# Designing a minibinder against a Streptomyces ester cyclase

The target was an ester cyclase from an unclassified Streptomyces, possibly just one domain of the full protein. Its binding site was a largely hydrophobic stretch of β-strands, bordered by acidic residues and a glycine-rich loop.

Target sequence: MSSTLQRAGDVNLTENKAVVQSFVDAWNTRDFDRFAELMGEGAVLRIGGGIVPCDPAATRAIASEWTTAFPDWRFDLLALVAEDDLVVAHMPYSGTHQHAINGIPATGRSCVVDEIVIFRLADQKIAEAWEVYDEAGMWRQLGVDQVATPK

Starting binder, 63 residues: MEEERREEFFENAREIARILKRMIKRGSKKAKKLYKFLLKIVTKYFPEDKEDRERRLRLLLES

Computed backbone of the complex, before any changes:
Amino acid sequence: MSSTLQRAGDVNLTENKAVVQSFVDAWNTRDFDRFAELMGEGAVLRIGGGIVPCDPAATRAIASEWTTAFPDWRFDLLALVAEDDLVVAHMPYSGTHQHAINGIPATGRSCVVDEIVIFRLADQKIAEAWEVYDEAGMWRQLGVDQVATPK
Amino acid sequence: MEEERREEFFENAREIARILKRMIKRGSKKAKKLYKFLLKIVTKYFPEDKEDRERRLRLLLES
Repeated sequence: MSSTLQRAGDVNLTENKAVVQSFVDAWNTRDFDRFAELMGEGAVLRIGGGIVPCDPAATRAIASEWTTAFPDWRFDLLALVAEDDLVVAHMPYSGTHQHAINGIPATGRSCVVDEIVIFRLADQKIAEAWEVYDEAGMWRQLGVDQVATPK
Repeated sequence: MEEERREEFFENAREIARILKRMIKRGSKKAKKLYKFLLKIVTKYFPEDKEDRERRLRLLLES
């Protein structure tokens, strides 16, 4: 019993990391059908501006909006650690700001932003995510005045 | 930057810190490295008031 449960637990950790790897790969290859399918039906994202739905339809809409503004947006998945139903990812991102977003006109500049995300997995899908990233650093690199609020 | 946005960021950072510290206690060297990056991100997010930044970093440690 305990040996079987231990092996099942180890497989779950591996499967959970694979879901997060697939999520990053789907974004980087613009496979937004797969990207959206990795999100659970009731999934939410906890970001610095609140809690947003990220169910499959919402996730597809978010991906479309941000990759329109930053067509070359890419995540660099540097590290994953898994425990229980959680995966913590060190996944900086980069992109070039070519179209308006959040009321901020295109700057034509590039940024590289450090980011850490926790993903909670359920039924081999992302049920919840928490992220922290250097948002002020992003806008500074893009040349946007910190007095102007992005929104 | 709105105060609500700043506090939500910090609450996320605290949750991440708590989870990473649990993994560190269980021996994860990767979690220890990620914790250092978390502290760097928080430091950059609150650049203007050294005392406030030090207070927030201390709260992460205590999480």

No experimental measurements went into this work, so every structure and binding effect below is a computational prediction.

The binder began with two helices at the site. Helix 1 laid F9, I16, I19, L20 and M23 across target residues V81, L86, V88, I116, I118 and V132. Near its ends, R5 formed a salt bridge with the target's E135, and R22 and R26 did so with the target's E83. Helix 2 contributed K30, L34, F37, I41 and K44.

Each mutant carried one replacement in the binder and was compared with the parent sequence, meaning the best design up to that point.

## 1. A13L

A13, in binder helix 1, only grazed the target's V132. Leucine here was expected to reduce affinity sharply. The mutant could not be placed on the target with confidence, so its contacts were unknown. A hydrophobic neighbour does not guarantee spare room, and the larger side chain may have crowded the interface.

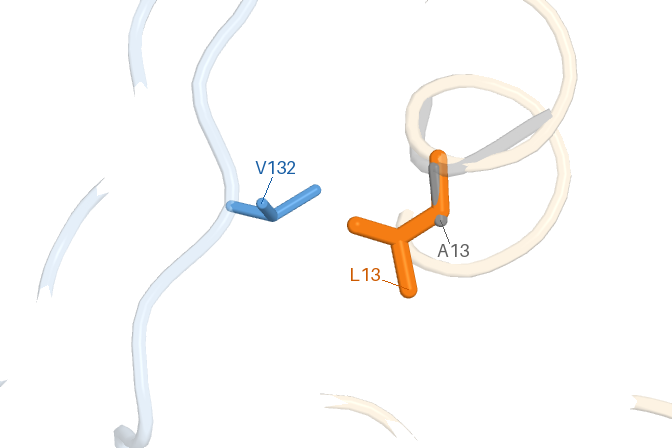
A13L laid onto the parent's pose near target V132, with the old side chain gray, the new one orange and the target blue. Here and below, any dashes link polar atoms that lie close in one sampled model; the discussion ignores those that don't recur across predictions.

## 2. R5E

Besides its salt bridge to the target's E135, the binder's R5 rested against target G48. Reversing the charge brought a large drop in expected affinity, and no reliable binding mode emerged. Glutamate cannot pair with another acid, and this parent sequence may have depended on arginine to hold the start of helix 1 in place.

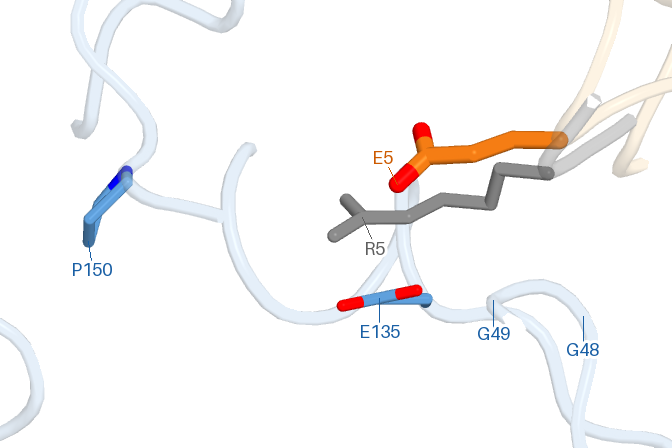
R5E with target residues G48, G49, E135 and P150.

## 3. L38Y

L38, in binder helix 2, made only light contact with the target's I116 and V132. Tyrosine was expected to reduce affinity greatly. The mutant's position on the target was too uncertain to interpret, but a rigid ring with a polar tip plausibly fitted this hydrophobic spot less well than leucine.

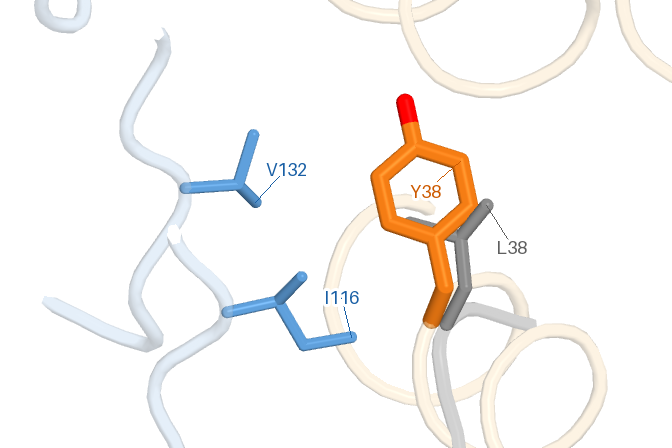
L38Y beside target residues I116 and V132.

## 4. R5Q

This replacement put a neutral amide in place of the binder arginine that touched target G48 and paired with E135. Expected affinity fell steeply. Q5 merely brushed the target's G48, G49 and T149, and the salt bridge was gone. Since glutamine carries no charge, the result suggested that this parent missed arginine's own contacts even without added repulsion.

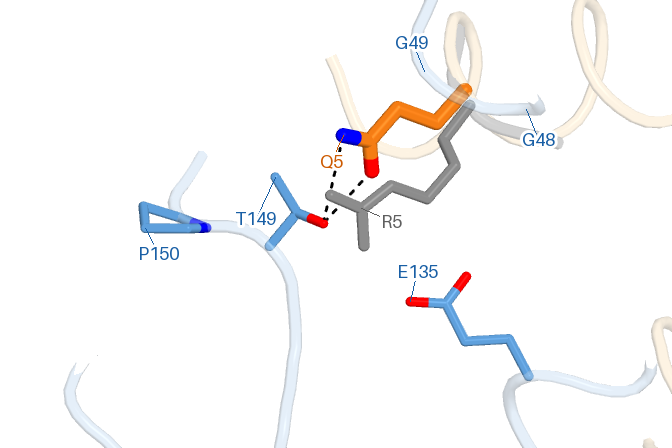
R5Q with target residues G48, G49, E135, T149 and P150.

## 5. L34R

The binder's L34 sat in helix 2 against the target's V88 and H90. With arginine there, a large reduction in affinity was expected, and the complex had no dependable arrangement. The likely cost was pushing a charge, which prefers water, onto a surface that leucine had covered with hydrocarbon.

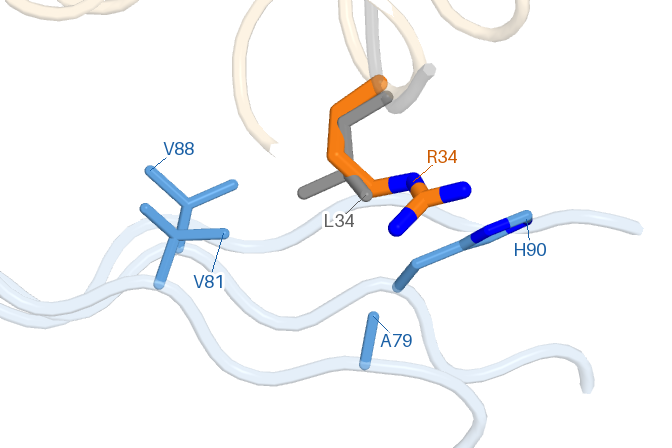
L34R among target residues A79, V81, V88 and H90.

## 6. E4F

E4, near the start of binder helix 1, had no consistent contact with the target. Phenylalanine left expected affinity about the same. The ring did settle against the target's G49, but a contact at the exposed rim may have buried too little surface to matter. The starting design remained the parent sequence.

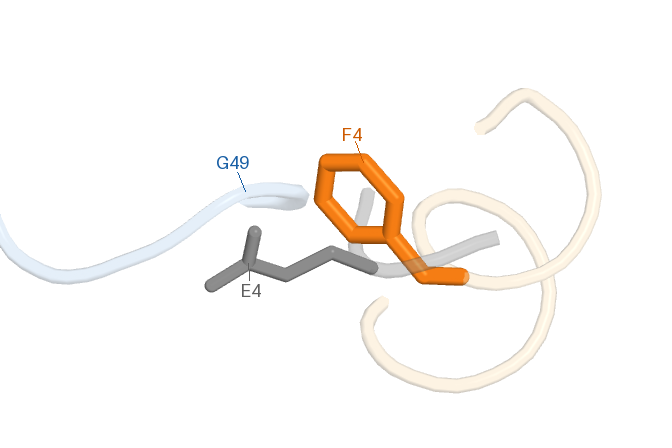
E4F next to target residue G49.

## 7. E8N

The binder's E8 lay against G48 in the target's glycine-rich loop. Asparagine was expected to enhance affinity, and this mutant became the parent sequence. N8 kept the contact and added a hydrogen bond to the G48 backbone.

Glycine has no side chain, which leaves its backbone accessible. An amide can donate a hydrogen bond as well as accept one, whereas charged glutamate can only accept, so the shorter, neutral residue probably suited the loop better.

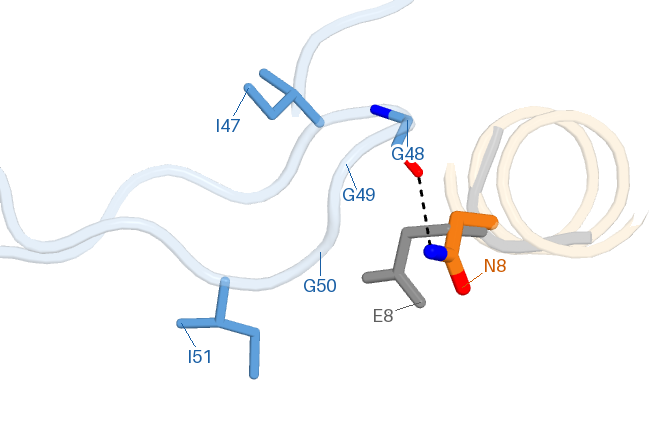
E8N alongside target residues I47, G48, G49, G50 and I51.

## 8. E15Q

In binder helix 1, E15 leaned on the target's W130. No appreciable change in affinity was expected from glutamine. Q15 made only glancing contact with target I118 and W130. Removing the charge while keeping a similar size and a polar tip apparently offered little to these hydrophobic neighbours.

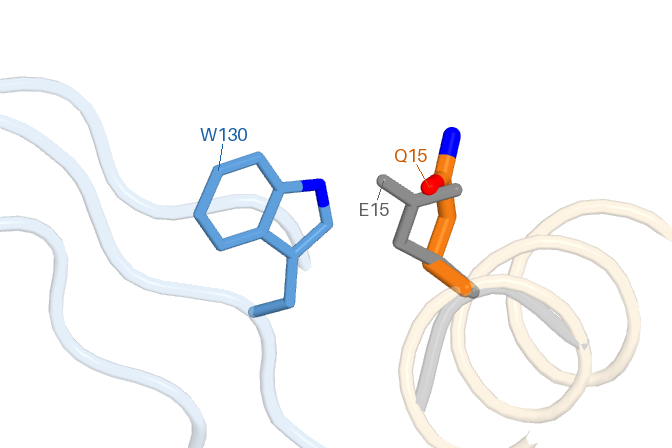
E15Q beside target residue W130.

## 9. L38Y

Tyrosine was tried again, now with N8 present, in place of the binder leucine that skimmed target I116 and V132. It was expected to reduce affinity, and it was not kept.

Y38 touched the same residues just as lightly. Elsewhere, the binder's R26 and K44 gained salt bridges to the target's D84 and D134, respectively, while binder I16 lost contact with target I116. The ring may have shifted the helices, trading central packing for less valuable charge pairs at the edge.

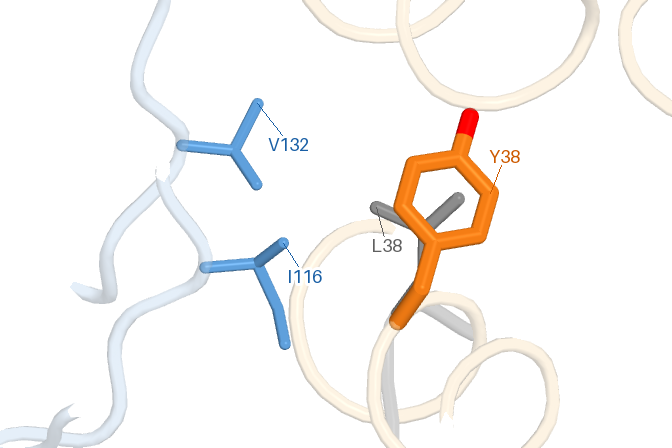
L38Y in the N8 background, with target residues I116 and V132.

## 10. E15F

Here an aromatic ring replaced the binder glutamate resting on target W130. The expected effect was enhanced affinity, so E8N/E15F became the parent sequence. F15 sat snugly against both I118 and W130 of the target. Binder M23 also picked up target A82, while binder N12 stopped packing against target R46.

Because glutamine had made little difference, the benefit probably came from covering hydrophobic surface more than from losing the charge.

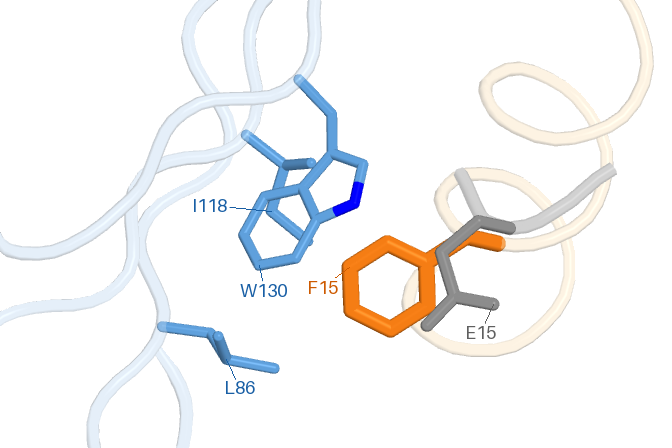
E15F with target residues L86, I118 and W130.

## 11. N12Q

The binder's N12 hydrogen-bonded to the backbone of target R46 and E131 and also touched W130. Lengthening it to glutamine was expected to reduce affinity, and asparagine stayed. Q12 instead lay against the target's R46 and I47, bonding to the I47 backbone. One extra methylene apparently moved the amide out of the position from which it had linked separate target strands.

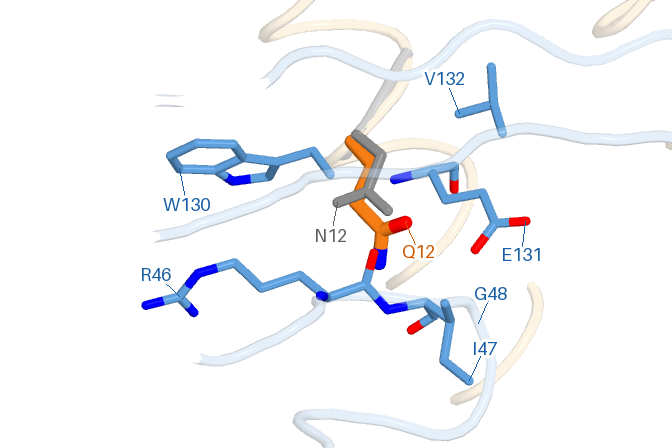
N12Q among target residues R46, I47, G48, W130, E131 and V132.

## 12. I19V

I19, in binder helix 1, nestled against the target's L86 and I118. Expected affinity was essentially unchanged with valine, and the replacement was not adopted. V19 reached the same partners, suggesting that a slightly smaller branched hydrophobe could do the same job.

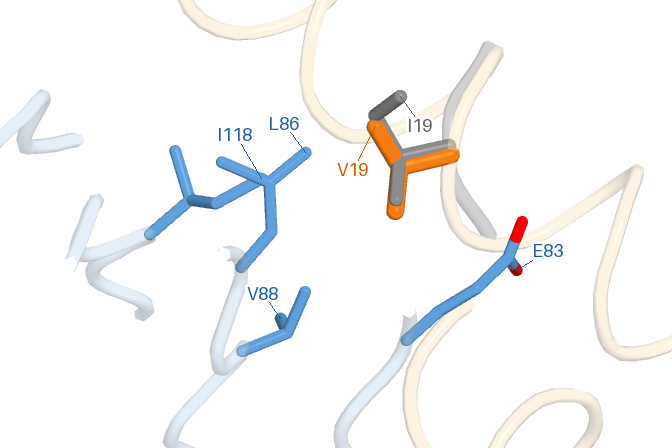
I19V with target residues E83, L86, V88 and I118.

## 13. E2K

At the binder's N-terminus, E2 had only a faint contact with the target's P150. Switching to lysine was expected neither to enhance nor to reduce affinity noticeably. K2 found no steady partner, so this position probably faced mostly solvent, where the sign of its charge mattered little.

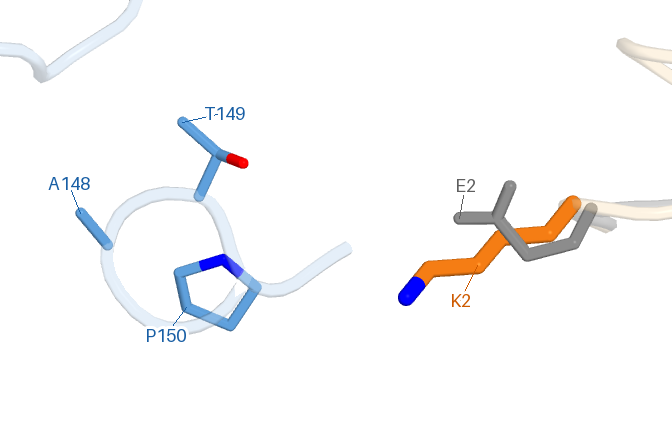
E2K near target residues A148, T149 and P150.

## 14. R5E

This charge reversal was repeated in the E8N/E15F parent, where the binder's R5 touched target G48 and G49 and paired with E135. This time expected affinity hardly moved, and R5 was retained.

E5 kept the G48 contact but had no salt bridge. Binder Y45 gained contact with target D134, and binder I41 lost target Y133. N8 and F15 may have secured helix 1 enough to make the arginine dispensable, although neither was tested alone with E5. The contrast with mutant 2 showed how much a replacement can depend on its background.

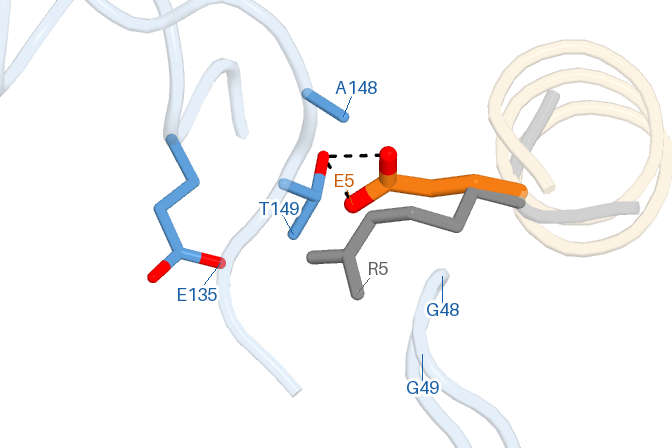
R5E in the N8/F15 background, with target residues G48, G49, E135, A148 and T149.

## 15. A13H

The binder's small A13 was still only just in contact with target V132. Histidine lowered the expected affinity and was discarded. H13 touched V132 no more firmly, so the contacts did not explain the loss. Together with the leucine result, it suggested limited room at this position, whether for polar or nonpolar groups.

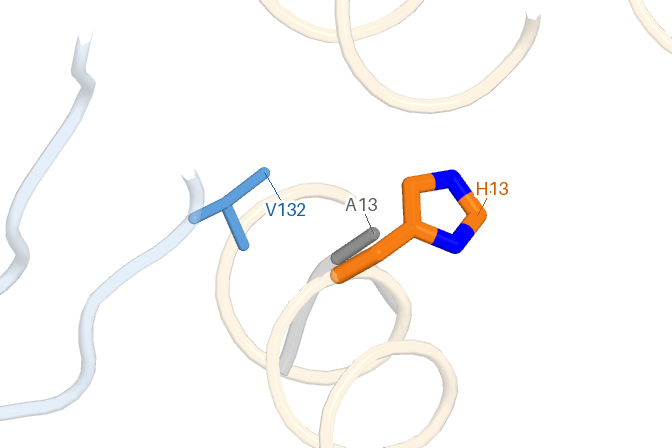
A13H beside target residue V132.

## 16. P47R

The binder's P47, in the loop after helix 2, had no lasting contact with the target. Arginine was expected to enhance affinity, making E8N/E15F/P47R the parent sequence.

R47 formed a salt bridge with the target's D134, though it also came close to the like-charged target R140. The attraction presumably outweighed the repulsion. Removing proline's backbone constraint could also have helped, and this mutant could not separate those effects.

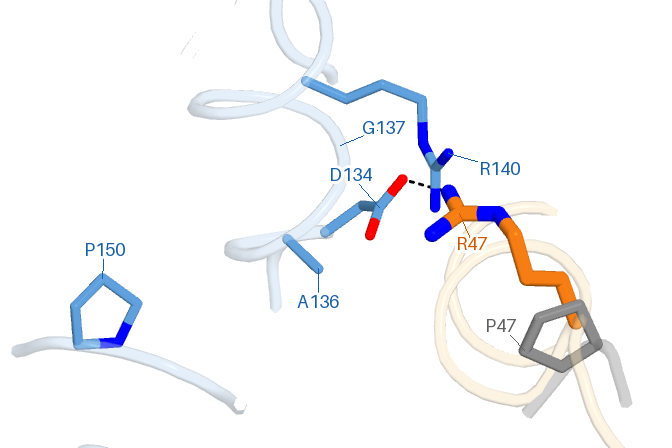
P47R with target residues D134, A136, G137, R140 and P150.

## 17. E11K

E11 sat in binder helix 1 without a regular partner on the target. With lysine, expected affinity stayed roughly level. K11 made no stable contact either, consistent with an outward-facing position that accepted either charge. The parent sequence was unchanged.

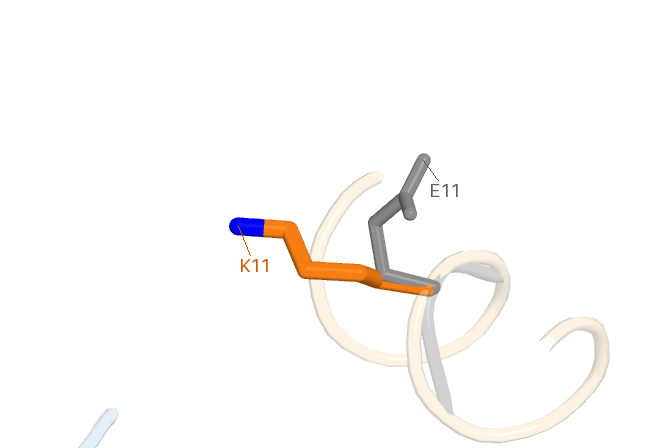
E11K, with no target residue close enough to be drawn.

## 18. K44L

K44, in binder helix 2, rested against the target's D134. Leucine was expected to leave affinity much as it was, and it was not carried forward. L44 also lay against D134, implying that lysine had contributed mainly through its hydrocarbon stem, with little need for its charge.

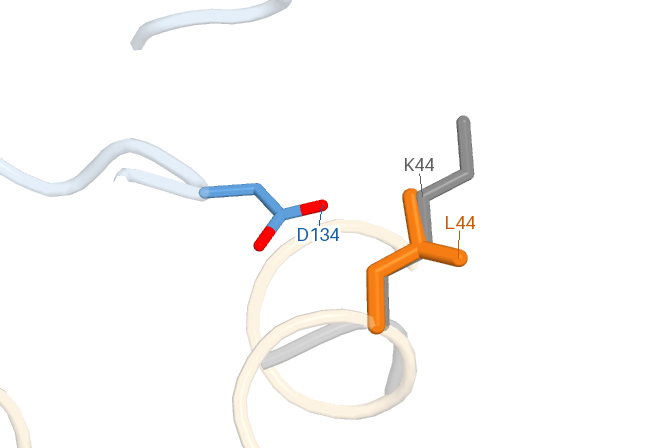
K44L next to target residue D134.

## The resulting design

The best design overall was E8N/E15F/P47R. It was expected to have far higher affinity than the starting binder, and its interface was predicted with confidence.

Final sequence: MEEERRENFFENARFIARILKRMIKRGSKKAKKLYKFLLKIVTKYFREDKEDRERRLRLLLES

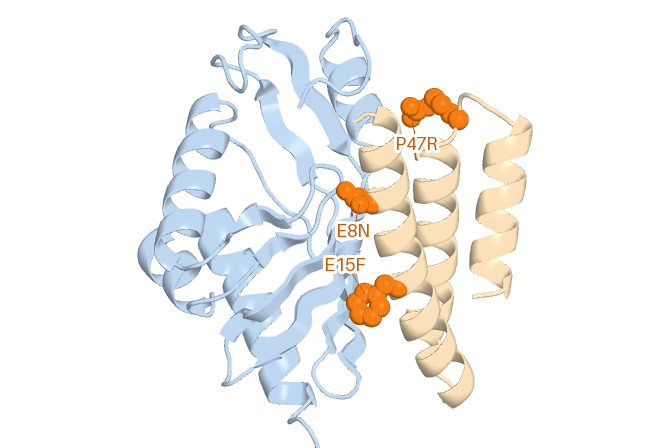
The whole final complex, with the target pale blue, the binder pale orange and the side chains of E8N/E15F/P47R as orange spheres.

## What this target wants from a binder

The predictions favored hydrophobic coverage of the target's strands. Binder F9, I16, I19, L20 and M23 supplied it from helix 1, and L34, F37 and I41 from helix 2, although most of these were never varied. An aromatic ring at binder position 15 suited target I118 and W130, and position 19 accepted isoleucine or valine.

Near the target's glycine-rich loop, the models preferred short amides that bonded to backbone: binder N8 to target G48, and binder N12 to target R46 and E131. Positive side chains suited the acidic rim, with binder R47 at target D134 and the untested R22 and R26 at target E83. Binder R5, paired with target E135, mattered greatly at first, but could be replaced once N8 and F15 were present.

The predictions argued against bulk at binder position 13, tyrosine at 38, arginine at 34 and a longer amide at 12. The replacements tried at peripheral positions 2, 4, 11 and 44 brought no clear benefit, even when they added a contact.